Interviewer: An isoleucine on the D14 protein of Demerecviridae lies against both the first and second helices of an 85-residue minibinder.

The target, D14, is: MTDSRDKGKRGEYLVRDILIEKTGLNWERVPGSGAFGASHGLKGDIYLPISSGKMSKFTIEVKWYQDEQLTSNIMKATSSTLDKWLDQTYREAREMNARPMLVFKKDRGNWLVAIDSEDAEAINPNIATHITYLKNSRAVRIYDFKEFLDAITTEDLLK

The starting binder is: SQREYVQQAKLYVNWLKAIIKEKAYTRKELEKLYKEAKEADEYMKQLRKRMKKAGASEDLLKFHKDVRKELRETIKVMKKILESN

This is the structural model for those sequences.
């Protein structure tokens, strides 16, 4: 069984590789992203190196857990695990003056992407299937991650 | 904007310094960061040429110079670590 630190690191590399394949940009994993608390200069799990001359619109957080997080529990007033991930992702994006992007999955599931509905409407990806999740004064749009990346242009991810 | 990019570069350099201070890297990770930092320095060099051609303010050019100086100092530290191990 994989150490939880190893699964987190592996998930970040997997998401990085998907981003590279779909966009052609040299995305990278933030080393030690969870080990030092909030004192670093960069927030999130994936970044775009400054040598590219481009800046990511999104601060990207990656979560990989054993169990499904899109359950009836998200409908309750109490904070679910998904709610806590979104709280973190939105907070970190504000700190980076960027937009929030959460990429998450359960074991044996597909990667999903959650972005703010305002960003989803501006990008307007041509995807028939999605979830809109309204809670905690935010509206979040959730797509299959690979379908989302296939349906947008690389410029949709850049400032 | 060029100013927004230089601000991002400052955050990047601060992050590199923190990783080095905390020794939060494997050797392979540091080698990769070193290569990335050198590529970033080359980009910053070319950016300065474009900034001057575009008539960038003295304030922006000073900001760029200060950030690039910090980056180059950090690169020297990474090089020394890699050469001593």
């Amino acid at each position: 069984m994989t150490d939880s630190r190893d699964k987190g690191k592996r998930g970040e590399y997997l998401v990085r590789d998907i981003l590279i394949e779909k966009t052609g940009l040299n995305w990278e994993r933030v080393p030690g992203s969870g080990a030092f608390g909030a004192s670093h200069g960069l927030k999130g799990d994936i970044y775009l190196p400054i040598s590219s001359g481009k800046m990511s619109k999104f601060t990207i957080e990656v979560k990989w857990y054993q169990d499904e997080q899109l359950t009836s529990n998200i409908m309750k007033a109490t904070s679910s695990t998904l709610d806590k991930w979104l709280d973190q992702t939105y907070r970190e994006a504000r700190e980076m003056n960027a937009r929030p992007m959460l990429v998450f999955k359960k074991d044996r599931g597909n990667w999903l992407v959650a972005i703010d509905s305002e960003d989803a409407e501006a990008i307007n990806p041509n995807i028939a299937t999605h979830i809109t999740y309204l809670k905690n004064s935010r509206a979040v749009r959730i797509y299959d991650f690979k379908e989302f990346l296939d349906a947008i242009t690389t410029e949709d991810l850049l400032k | 904007s060029q100013r927004e990019y230089v601000q991002q570069a400052k955050l990047y350099v601060n992050w590199l310094k923190a990783i080095i201070k905390e020794k939060a890297y494997t050797r392979k990770e540091l080698e990769k960061l070193y290569k990335e930092a050198k590529e970033a320095d080359e980009y910053m060099k070319q950016l300065r040429k474009r900034m001057k051609k575009a008539g960038a303010s003295e304030d922006l050019l000073k900001f760029h110079k200060d950030v690039r100086k910090e980056l180059r100092e950090t690169i020297k530290v990474m090089k020394k670590i890699l050469e001593s191990n």

How do they meet?

Designer: That isoleucine, I50, touches binder Y5 and Y12 in helix 1 and A40 in helix 2. The binder also covers target P31, F36 and M55. All structures and outcomes here come from computation, not from laboratory measurement.

Interviewer: What happens with W15G/L47F?

Designer: The candidate ranks better and becomes the running best. In helix 1, W15 lies against target V30, P31, G41, L42 and Y47, whereas glycine only grazes H40, G41 and L42. Binder Y12 now reaches target Y47, perhaps using the vacated space. Binder position 47, in helix 2, makes no lasting contact either way. Neither mutation can take the credit alone.

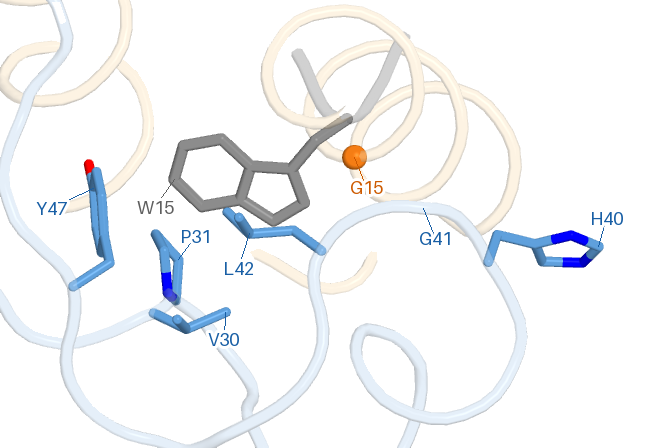
W15G, with the old side chain gray, the new residue orange, and target V30, P31, H40, G41, L42 and Y47 blue. These views use one predicted model apiece and draw its polar contacts as dashes; the text follows the consensus of the predictions, so the two can differ.

Interviewer: And A9G, in helix 1?

Designer: It ranks about the same, so alanine stays. Its methyl group rests on target I50, which glycine hardly reaches, and binder A24 loses target F36. Neither contact seems decisive here.

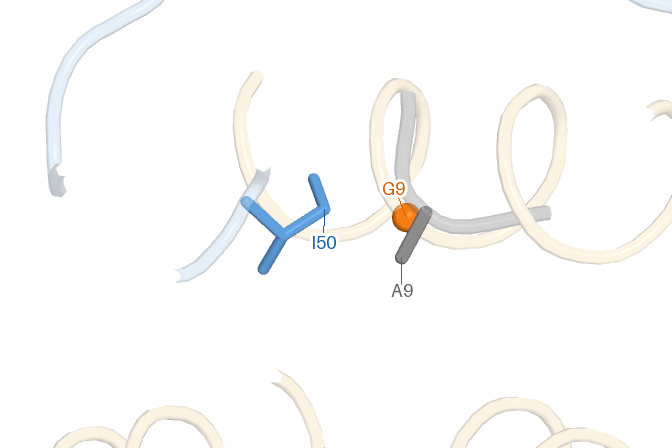
A9G beside target I50.

Interviewer: What about A40M, in helix 2?

Designer: It is predicted to bind worse. Alanine fits against target I50, while methionine merely brushes S51. Binder Y5 loses its hydrogen bond to the I50 backbone, and A24 leaves target F36. The longer side chain probably lacks room.

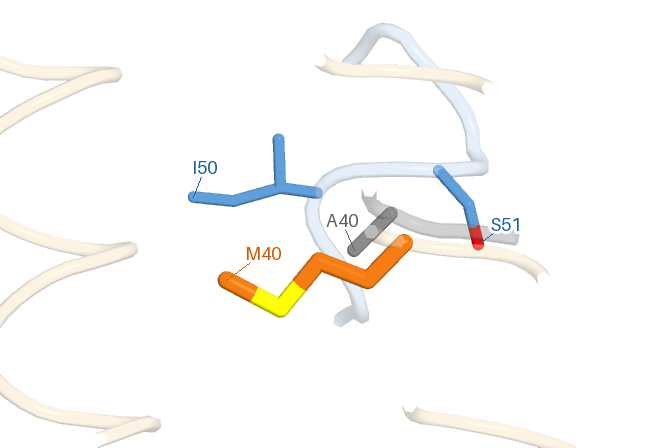
A40M with target I50 and S51.

Interviewer: How does Y43S fare, a turn further along?

Designer: Computed binding goes down. The tyrosine covers target S51 and G53. Serine keeps S51 and hydrogen-bonds to the I50 backbone, but binder Y5 loses its own bond there and its G53 contact, and binder Q8 comes off I50. The ring may help seat its neighbours.

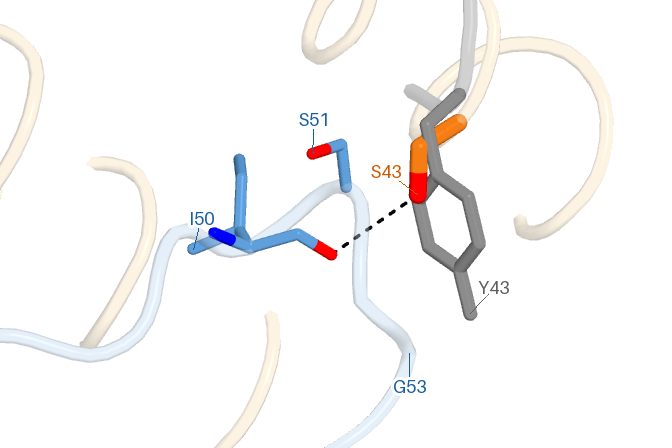
Y43S with target I50, S51 and G53.

Interviewer: What does E36A do on the same helix?

Designer: The prediction is essentially level, and glutamate stays. Alanine gives up a hydrogen bond to target Y47, and the losses elsewhere include binder K32's salt bridge with target E28. It also removes a negative charge near E28, so relief from repulsion may offset the cost.

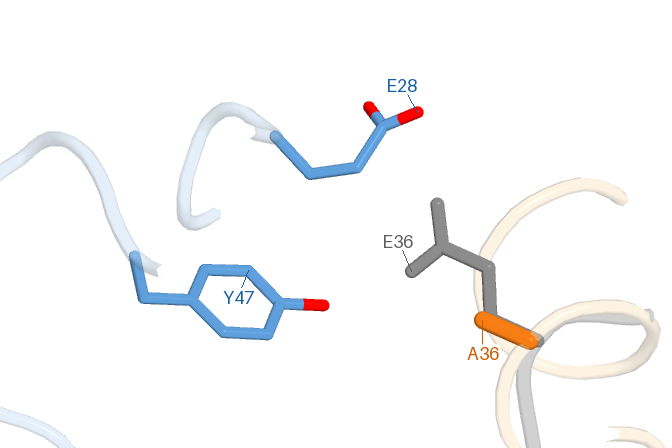
E36A with target E28 and Y47.

Interviewer: And A40Y?

Designer: It ranks far worse. Tyrosine cannot be placed with confidence, so no modelled contacts explain the drop. Together with methionine, though, it suggests that the space against target I50 suits a small residue.

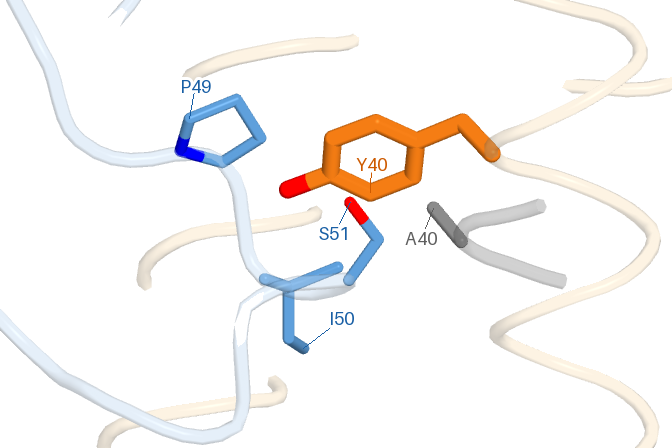
A40Y with target P49, I50 and S51.

Interviewer: What comes of Q8F/Y43W?

Designer: The pair roughly ties with the running best and is not kept. In helix 1, glutamine touches target I50 and M55, while phenylalanine touches L42, I50 and M96. Tryptophan keeps target S51 and G53 and adds I50. However, binder Y12, A24 and E29 lose target Y47, F36 and R29, respectively. Gains and losses may cancel, and the mutations' separate effects are unknown.

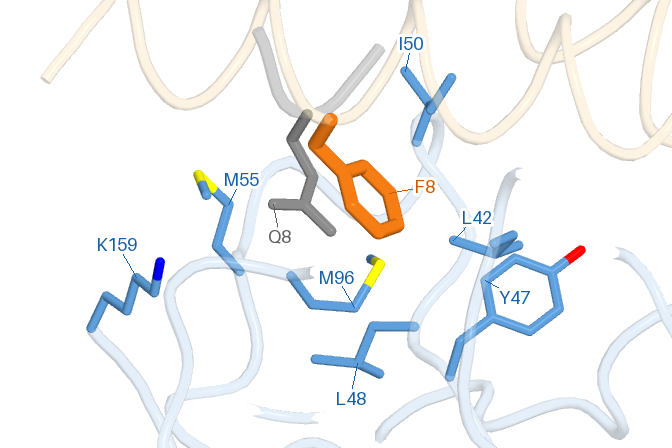
Q8F with target L42, Y47, L48, I50, M55, M96 and K159.

Interviewer: How about L11F, in helix 1?

Designer: It comes out ahead in the prediction and is carried forward. Both side chains lie against target M96, so the contacts don't explain the gain. An aromatic face may simply fit the methionine better.

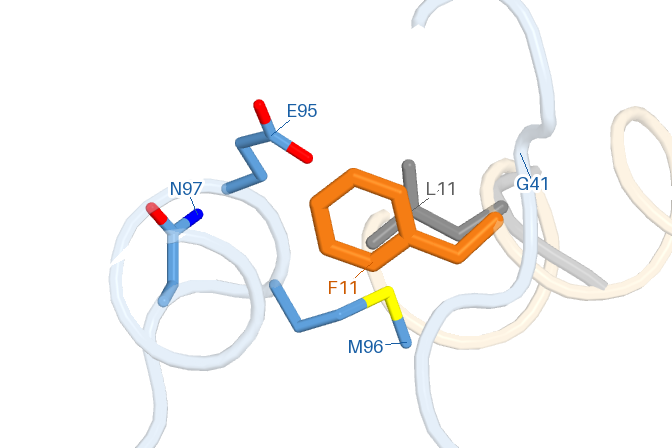
L11F with target G41, E95, M96 and N97.

Interviewer: And E22W, near the end of that helix?

Designer: Computed binding is about unchanged, so E22 remains. Either residue touches target F36, and the large ring finds no new partner.

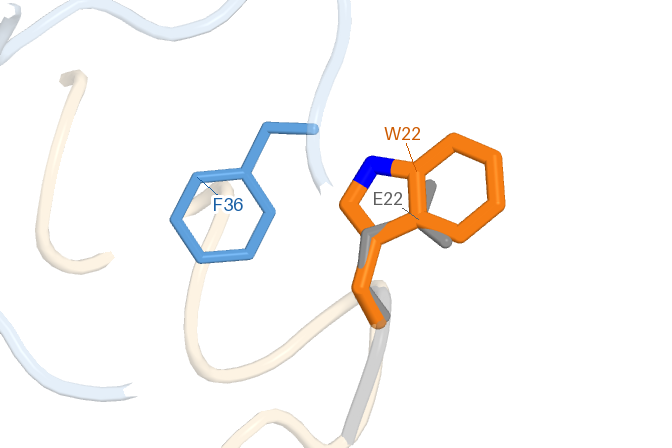
E22W beside target F36.

Interviewer: Where does I19L land?

Designer: It is superior by the score and becomes the running best. Both isomers contact target P31 and F36 from helix 1. Elsewhere, binder F11 gains target G41 and L42, including a backbone-to-backbone hydrogen bond with L42, although binder Q8, E22 and E29 lose target M55, F36 and R29, respectively. Leucine's different branching may let the helix settle more favorably.

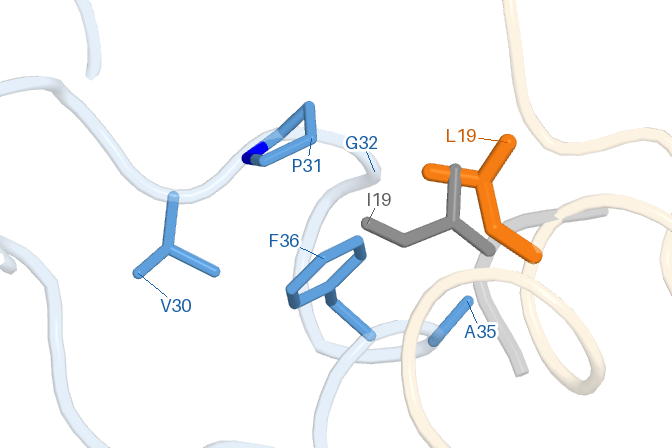
I19L with target V30, P31, G32, A35 and F36.

Interviewer: What about Y5V, early in helix 1?

Designer: That candidate ranks worse. Tyrosine spans target I50, G53 and M55 and hydrogen-bonds to the I50 backbone. Valine keeps only M55, presumably for lack of reach and a hydroxyl. Binder Q8 and A9 also lose I50, though Y43 gains it.

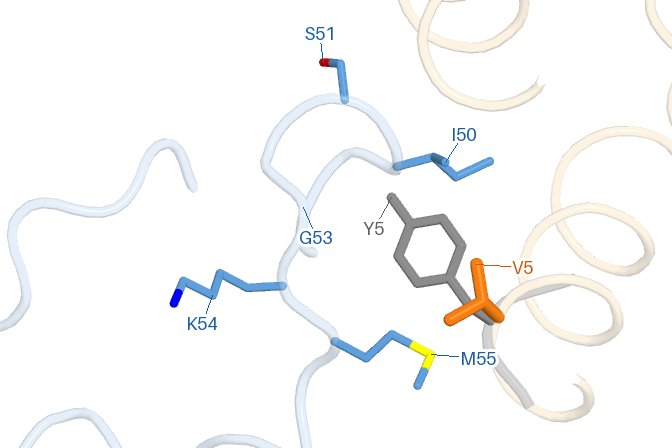
Y5V with target I50, S51, G53, K54 and M55.

Interviewer: And L16Y, further along?

Designer: It comes out far behind in the prediction. Both residues touch target F36, but binder Y12 shifts from F36 toward target L48 and P49, while binder Q8 and A18 lose target I50 and A38, respectively. The added bulk seems to disturb the surrounding fit, despite a new hydrogen bond from Y12 to the L48 backbone.

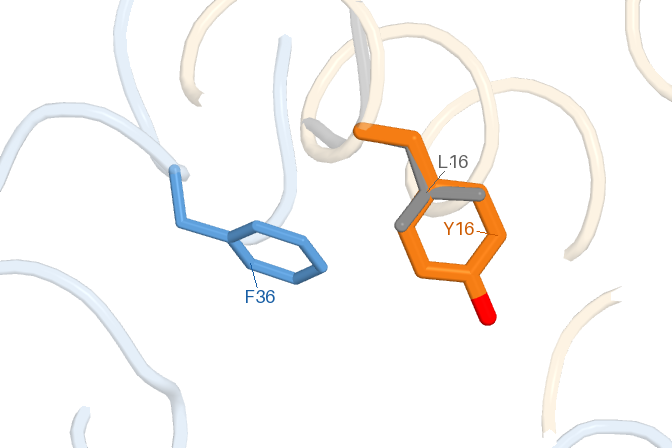
L16Y beside target F36.

Interviewer: How does Y43N compare?

Designer: It is predicted to bind far worse. Asparagine touches target I50 and S51 but not G53, and binder Y5 and Q8 suffer the same losses as with serine. That again suggests a supporting role for the ring, though the contacts don't explain why this drop is larger.

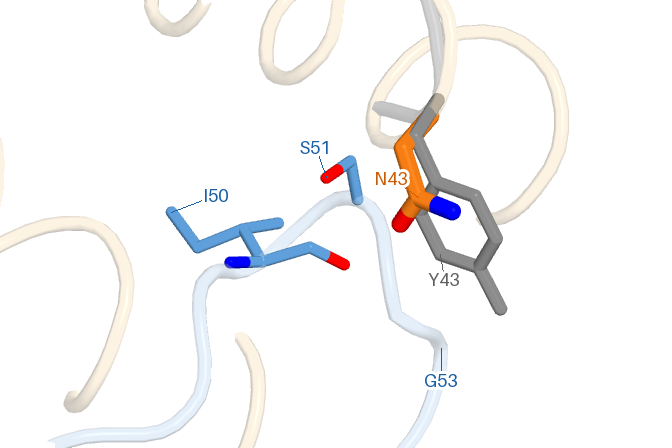
Y43N with target I50, S51 and G53.

Interviewer: What happens with Q8Y?

Designer: Computed binding goes up, and the mutation is kept. Glutamine by now touches only target I50. Tyrosine adds L42, M55 and M96 and hydrogen-bonds to the L48 backbone. Binder Y5 also gains target K54 and a bond to the G53 backbone, while binder A9 loses I50. A ring with a polar tip plausibly suits this greasy patch edged with backbone. The earlier phenylalanine lacks that tip, but it comes with Y43W in a different background, so the comparison is loose.

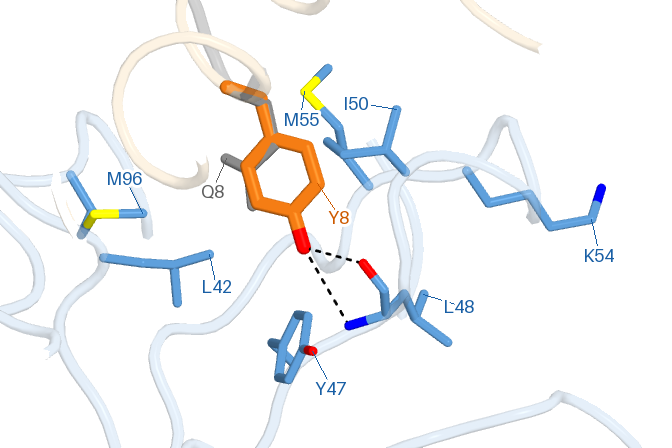
Q8Y with target L42, Y47, L48, I50, K54, M55 and M96.

Interviewer: And Y5E?

Designer: It is inferior by the score. Glutamate retains target M55 but loses I50, G53 and K54, along with tyrosine's hydrogen bonds to the backbone. A salt bridge gained between binder E4 and target K159 apparently cannot compensate.

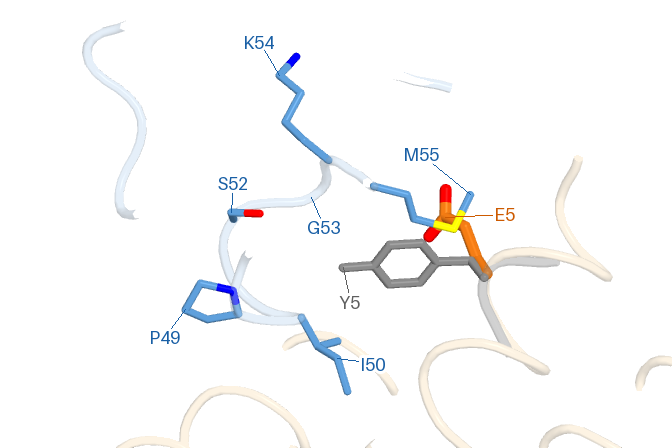
Y5E with target P49, I50, S52, G53, K54 and M55.

Interviewer: Which candidate is best overall?

Designer: The one carrying Q8Y/L11F/W15G/I19L/L47F, which ranks far better than the start and has a confidently predicted interface.

Its sequence is: SQREYVQYAKFYVNGLKALIKEKAYTRKELEKLYKEAKEADEYMKQFRKRMKKAGASEDLLKFHKDVRKELRETIKVMKKILESN

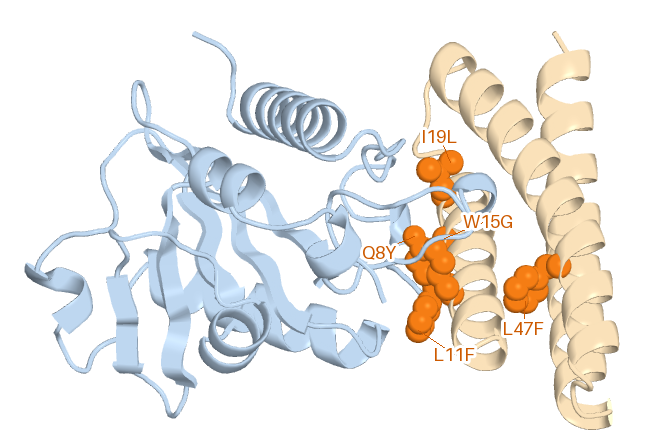
The whole final complex, with the target pale blue, the binder pale orange and side chains that differ from the start as orange spheres.

Interviewer: So what does this target want from a binder?

Designer: The predictions favor aromatic residues around target I50 and its neighbours. That means tyrosines at binder positions 5 and 8, which combine packing with hydrogen bonds to the target backbone, and a large ring at 43. They also favor phenylalanine at 11, against target L42 and M96, and leucine at 19, against P31 and F36. Glycine at 15 and phenylalanine at 47 are supported only as a pair, while the mutations at 9, 22 and 36 matter little. Binder position 40 does best as a small alanine, and 16 as leucine. The predictions argue against adding bulk at either place, and against trading the rings at 5 and 43 for shorter side chains.